Q: What is the target?

A: The sulfur carrier subunit of molybdopterin synthase, from an unclassified Bacillota bacterium.

Q: Where is the site?

A: It spans several strands, a short helix and loops, including the C-terminal tail. Structures and outcomes here all come from computational predictions assessed at the interface, not from measurement.

Q: The target sequence is MVKVKVKVVANICDLVAGGADQEISMPADSTLADLLQKLIADSGEKFRHRIFSEDSQESDVVRKDIRLLINGRDYIFVEGLDSLLEDGDRVSIMPLMGGG

The starting 78-residue minibinder is GKFKVEIKYDEEDDRLELQPNVEGVEPDIETLLSMILSVKSGKIIGISSMIKDPELRKEMMEAAVEAAKKYREKVLNN

Predicted complex (target, then binder):
Amino acid sequence: MVKVKVKVVANICDLVAGGADQEISMPADSTLADLLQKLIADSGEKFRHRIFSEDSQESDVVRKDIRLLINGRDYIFVEGLDSLLEDGDRVSIMPLMGGG
Amino acid sequence: GKFKVEIKYDEEDDRLELQPNVEGVEPDIETLLSMILSVKSGKIIGISSMIKDPELRKEMMEAAVEAAKKYREKVLNN
């Protein structure tokens, strides 16, 4: 088991069951995608629709106004949704600000 | 330089995803600056930041824009 610290920023935290700051235990070798699915299972479809686009014909496309960070680094610079989580990792979920 | 700028081209939307960080310092949410630049217009179209120091934020934004200009030129010339 690995423990991941999750921070959800701005109005997104109102959709998350465990609140803005929580620690989640995940199986070893869990990915960022696995963590997001657990948060969705705990929080419901409003959270899912805030994070993932409904218009994709493919599975799970993250909305373009969402930023996912792993230890302060944008997940797109790590391994995307396939990024492996380690014990003590910090995952942040936040909206893109500006533009509108 | 003082900053290291990570850049990724989103070909589908023709955008550059930018994350500047202080070189040699571990990234953290408190120093987050994330930016999106349109390749077509050359304009910044999105920003997400937790940086409280406005001078640091401005310096990091300027570094990201400079790196993005060089990268954008490569994309436009190919």

Every substitution is in the binder, and each variant is compared with the baseline, the best design so far. What does K8R+Q19G do?

A: Lys8 lies against target Ile76 and Phe77, while Gln19 touches Phe77 and hydrogen-bonds to the backbone of target Gly72 and Asp74. The variant scores far below the baseline. No reliable binding arrangement emerges. Glycine cannot make those side-chain bonds and may loosen its strand, but either substitution could be responsible.

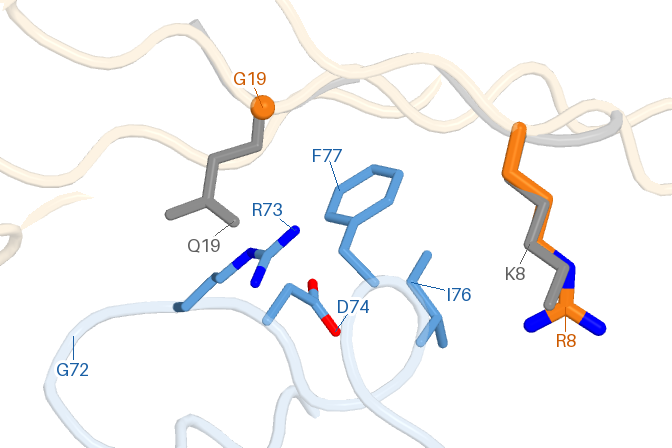
K8R+Q19G near target Gly72, Asp74, Ile76 and Phe77, with old side chains gray, new ones orange and target residues blue. Each close-up shows one of several predicted models, with close polar atoms joined by dashes; the discussion ignores those that don't recur across predictions.

Q: What about L32Y?

A: Leu32, in a loop, rests on target Leu69 and Met94. The substitution is predicted to strengthen binding and enters the baseline. Tyrosine keeps both partners, perhaps covering them more fully, and binder Arg15 now reaches target Lys64.

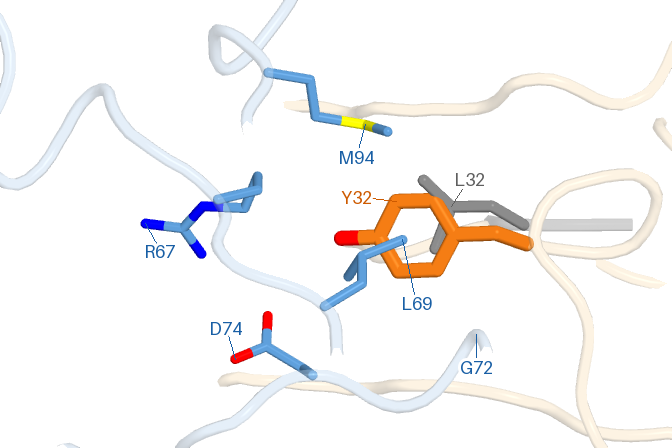
L32Y beside target Leu69 and Met94.

Q: And I29S, nearby?

A: Ile29 sits against target Lys7 and Met94. This variant is disfavored by the calculation. Serine only grazes target Gly72, probably being too small and polar to cover the same surface.

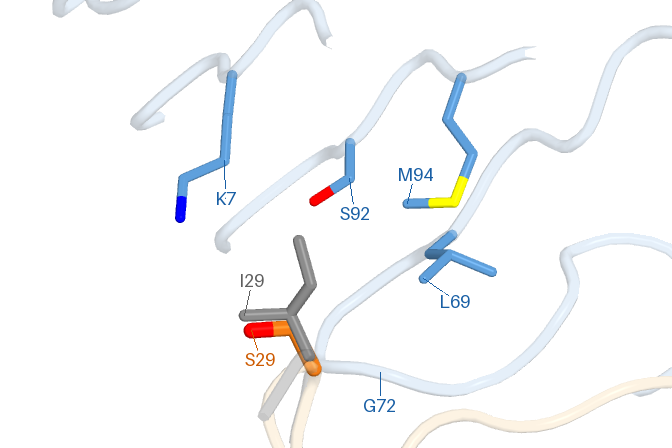
I29S with target Lys7, Gly72 and Met94.

Q: How does I7M+Y32Q fare?

A: Ile7 brushes target Phe77, and Tyr32 covers target Leu69 and Met94. The pair scores below the baseline. Met7 remains peripheral, while Gln32 loses Met94. A polar amide may suit this greasy patch poorly, though its effect is not isolated.

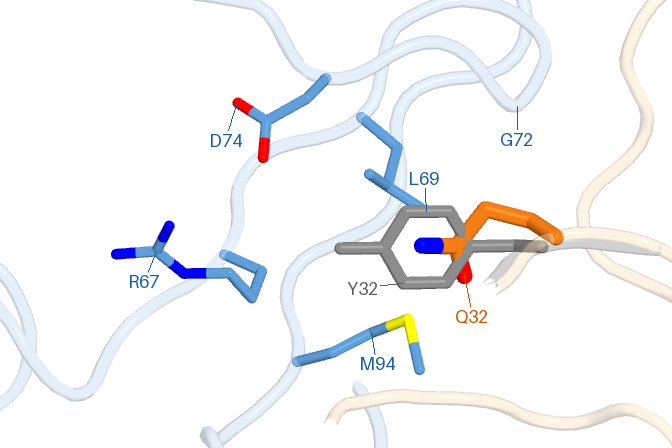
Y32Q near target Leu69 and Met94.

Q: What happens with K8Y+I29S+I36L+S48N?

A: On the target, Lys8 touches Phe77, Ile29 meets Lys7 and Met94, and Ile36 and Ser48 contact Leu96, with Ser48 also bonding to the Pro95 backbone. The combination is predicted to weaken binding greatly. Tyr8 adds target Ile76 and Asn48 adds a hydrogen bond to target Met97, but Ser29 and Leu36 make only glancing contact. Lost packing may outweigh the additions, and I29S is already disfavored alone.

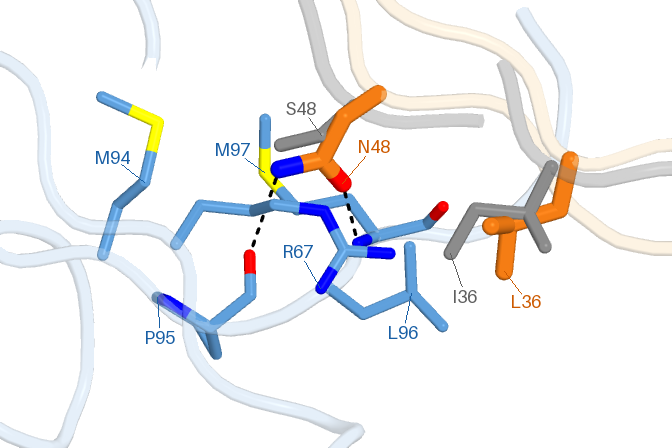
S48N and I36L by target Arg67, Pro95, Leu96 and Met97.

Q: And D13S+R15H+D28E+I29D?

A: Asp13 and Arg15 engage target Lys64, Asp28 forms a salt bridge with target Arg90, and Ile29 lies on target Lys7 and Met94. The set is predicted to be very damaging. Ser13 and His15 have no stable partners, and Glu28 loses the bridge. Asp29 pairs with target Lys7 and bonds to Ser92, which apparently cannot offset those losses and the missing nonpolar contact.

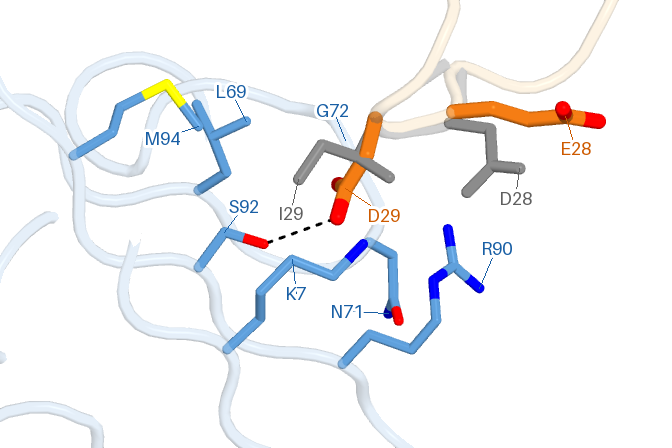
I29D and D28E near target Lys7, Arg90, Ser92 and Met94.

Q: What does Y32M do?

A: It replaces the ring resting on target Leu69 and Met94, and it scores below the baseline. Methionine reaches both residues, so the contacts offer no clear explanation. A flexible chain may fit this interface less snugly.

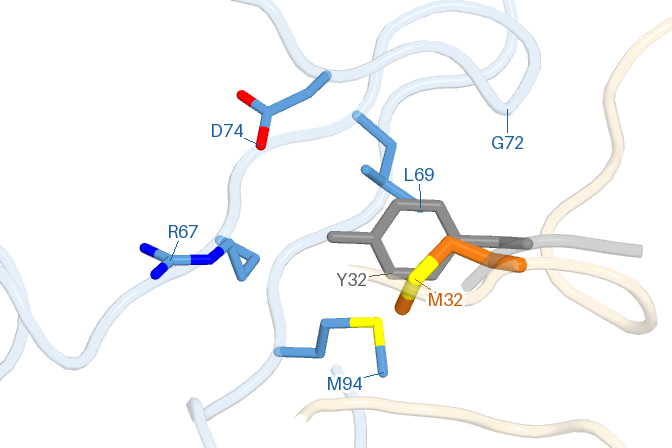
Y32M against target Leu69 and Met94.

Q: How about E17Q+Y32L?

A: Glu17 forms a salt bridge with target Arg67 and touches Ile76, while Tyr32 covers target Leu69 and Met94. Predicted binding weakens. Neutral Gln17 keeps Ile76 but loses the bridge, and Leu32 keeps both partners. Leucine has already scored below tyrosine, so the cost of removing the charge is uncertain.

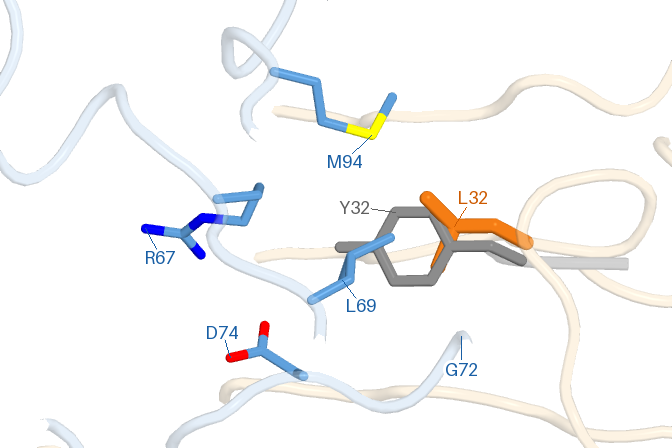
Y32L with target Arg67, Leu69 and Met94.

Q: What comes of E6L+I7H+N21E+M50I?

A: Glu6 pairs with target Arg73 and touches Phe77, which Ile7 skims. Asn21 has no regular partner, and Met50 lies on target Val9 and Met94. The calculation favors this variant, and all four substitutions join the baseline. Leu6 packs against target Arg73 and Phe77, Glu21 takes over the salt bridge, His7 stays marginal, and Ile50 meets target Met97. Giving Arg73 both nonpolar cover and an acidic partner may help, though no single substitution can be credited.

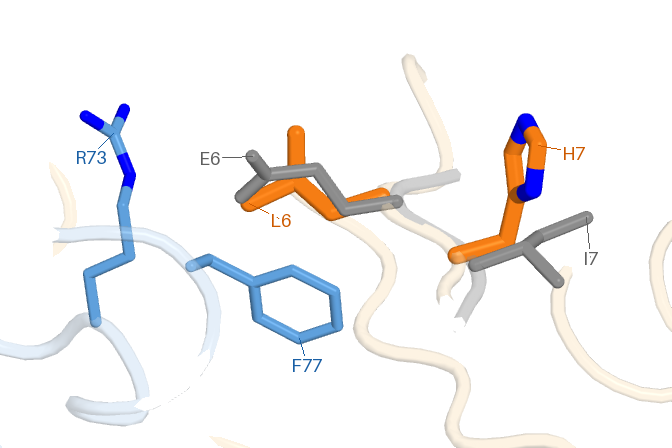
E6L and I7H beside target Arg73 and Phe77.

Q: What about L6E+Y32F+S38D+P54E?

A: Leu6 covers target Arg73 and Phe77. Tyr32, on target Leu69 and Met94, also hydrogen-bonds to Asp74 in this baseline. Ser38 and Pro54 have no lasting target contacts. The variant is predicted to be damaging. Glu6 regains its salt bridge, while Phe32 adds target Arg67 but lacks the hydroxyl for Asp74. Asp38 and Glu54 find no partners. Reduced packing on Arg73 may contribute, but the causes cannot be separated.

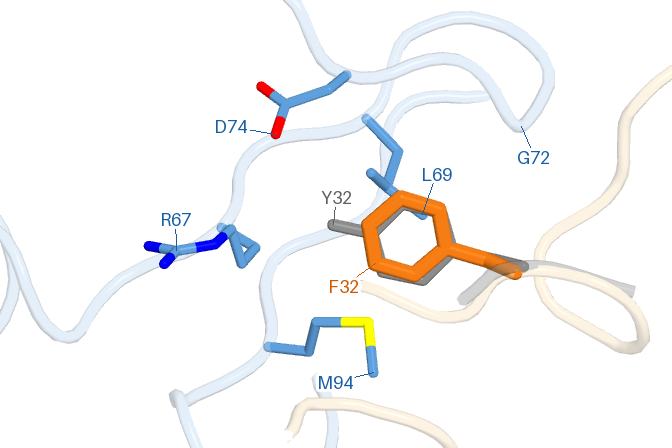
Y32F among target Arg67, Leu69, Asp74 and Met94.

Q: And G46F+I47Y+S48V+I50F?

A: These sit by the target's tail. Gly46 has no consistent contact, Ile47 meets target Gly99, and Ile50 meets Met97. Ser48 touches target Arg67 and Leu96 and bonds to the Pro95 backbone. The combination scores below the baseline. Phe46 and Tyr47 spread along the tail and Phe50 reaches target Val9 and Met94, but Val48 makes only faint contact. The added bulk may disturb the fit.

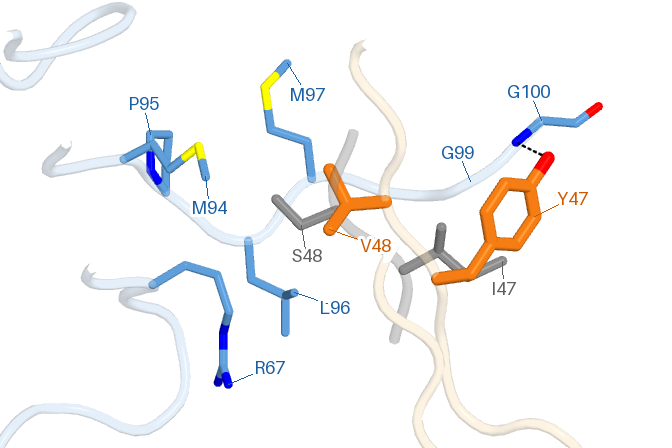
S48V and I47Y along target Pro95, Leu96, Met97, Gly99 and Gly100.

Q: What does L6V do?

A: Leu6 spans target Arg73 and Phe77, and shortening it is strongly disfavored by the calculation. Valine keeps only Phe77. Reach probably matters, since leucine and glutamate can both engage Arg73.

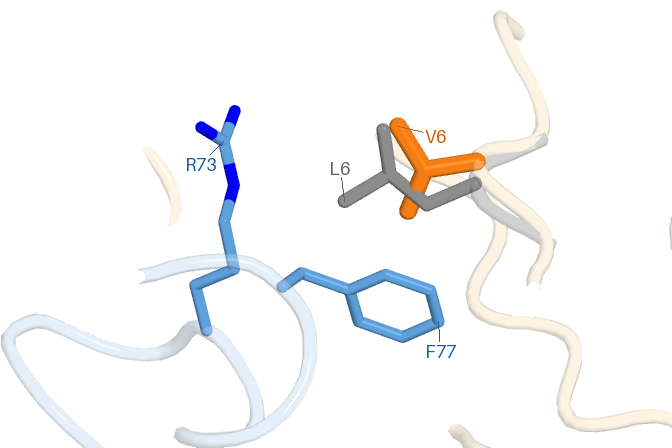
L6V next to target Arg73 and Phe77.

Q: And the charge reversal K52E?

A: Lys52 is in a loop, without a persistent target partner. The substitution is predicted to be tolerated, scoring about level, and the baseline stands. Glutamate finds no partner either, which likely explains the indifference.

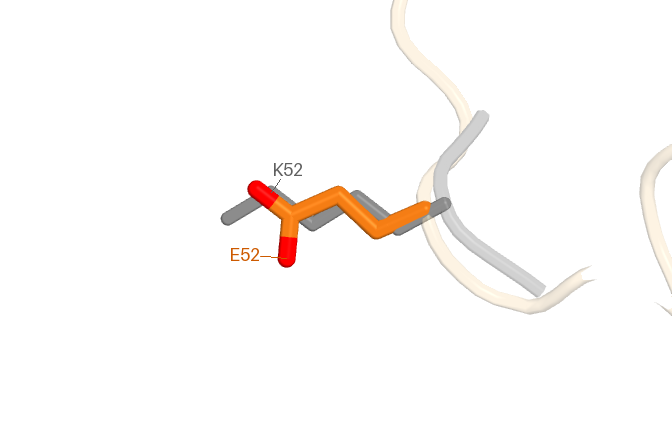
K52E, with no target residue close enough to draw.

Q: How does R15Y+E21H fare?

A: Arg15 lies against target Lys64, near the like-charged Arg67, and Glu21 pairs with target Arg73. The variant is predicted to weaken binding. Tyr15 keeps Lys64, but His21 loses the salt bridge, and binder Leu6 and Gln19 also lose Arg73. That unravelling is a plausible cause, although Tyr15 may contribute.

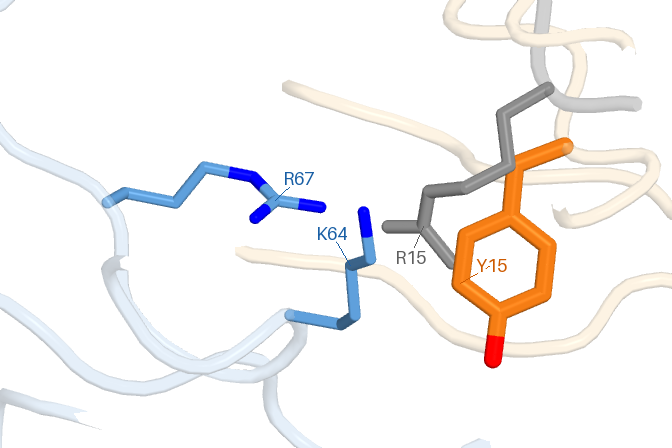
R15Y near target Lys64 and Arg67.

Q: What does Y32M do on the present baseline?

A: Tyr32 here touches target Leu69 and Met94 and bonds to Asp74. The calculation finds little difference, and tyrosine stays. Methionine keeps only Leu69, but binder Ser48 picks up Met94, possibly compensating. The preference for tyrosine seems to depend on its surroundings, and its hydrogen bond looks dispensable.

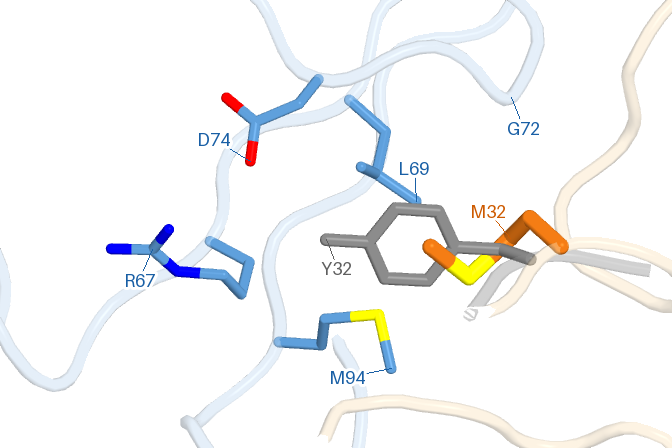
Y32M beside target Leu69, Asp74 and Met94.

Q: What about P20I+S48A?

A: Pro20 has no stable target contact. Ser48 touches target Arg67 and Leu96 and bonds to the Pro95 backbone. The pair is predicted to be advantageous, and both enter the baseline. Ala48 keeps the packing without the hydrogen bond. Ile20 has no partner, but binder Glu21 and Pro27 now pack against target Arg73. Removing proline may regularize the strand, or alanine may fit better; the two effects are not separated.

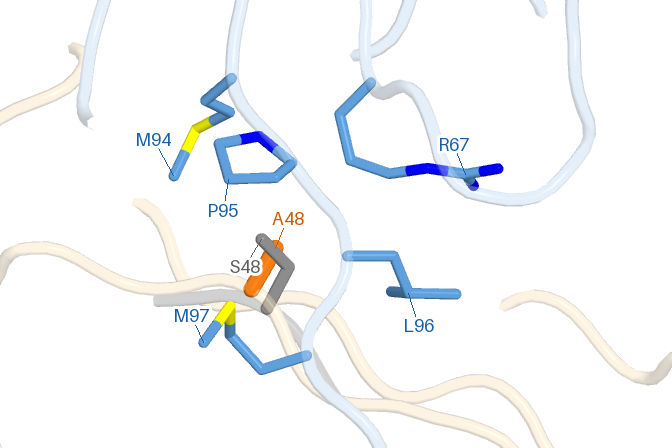
S48A by target Arg67, Pro95 and Leu96.

Q: Which design is best overall?

A: The one carrying E6L+I7H+P20I+N21E+Y32 from the earlier L32Y, together with S48A+M50I. It scores far above the start, with a confidently predicted interface.

Its sequence is GKFKVLHKYDEEDDRLELQIEVEGVEPDIETYLSMILSVKSGKIIGIASIIKDPELRKEMMEAAVEAAKKYREKVLNN

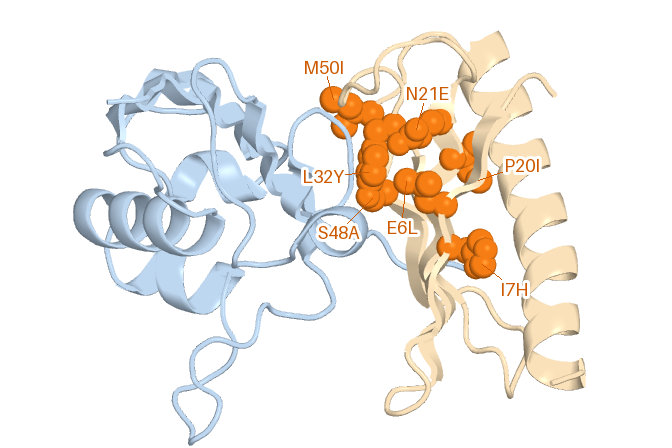
The final complex, with the target pale blue, the binder pale orange and side chains that differ from the start as orange spheres.

Q: What does this target want from a binder?

A: The predictions favor nonpolar cover bordered by charge pairs. The clearest single-substitution evidence supports Leu6 reaching target Arg73 and Phe77, Ile29 on target Lys7, Leu69 and Met94, and a large side chain at 32, with tyrosine the most dependable.

The model also keeps binder Asp13, Glu17, Glu21 and Asp28 opposite target Lys64, Arg67, Arg73 and Arg90, respectively, and Gln19 bonded to the target backbone. Along the target's tail, Ile36 and a small Ala48 meet Leu96, while Ile45 and Ile47 pair backbone to backbone with Gly99 and Met97. Support for these comes from combined substitutions or the structure alone.

The calculation disfavors shortening position 6 or placing a small polar residue at 29, as well as combinations that strip the salt bridges or crowd the tail with aromatic rings.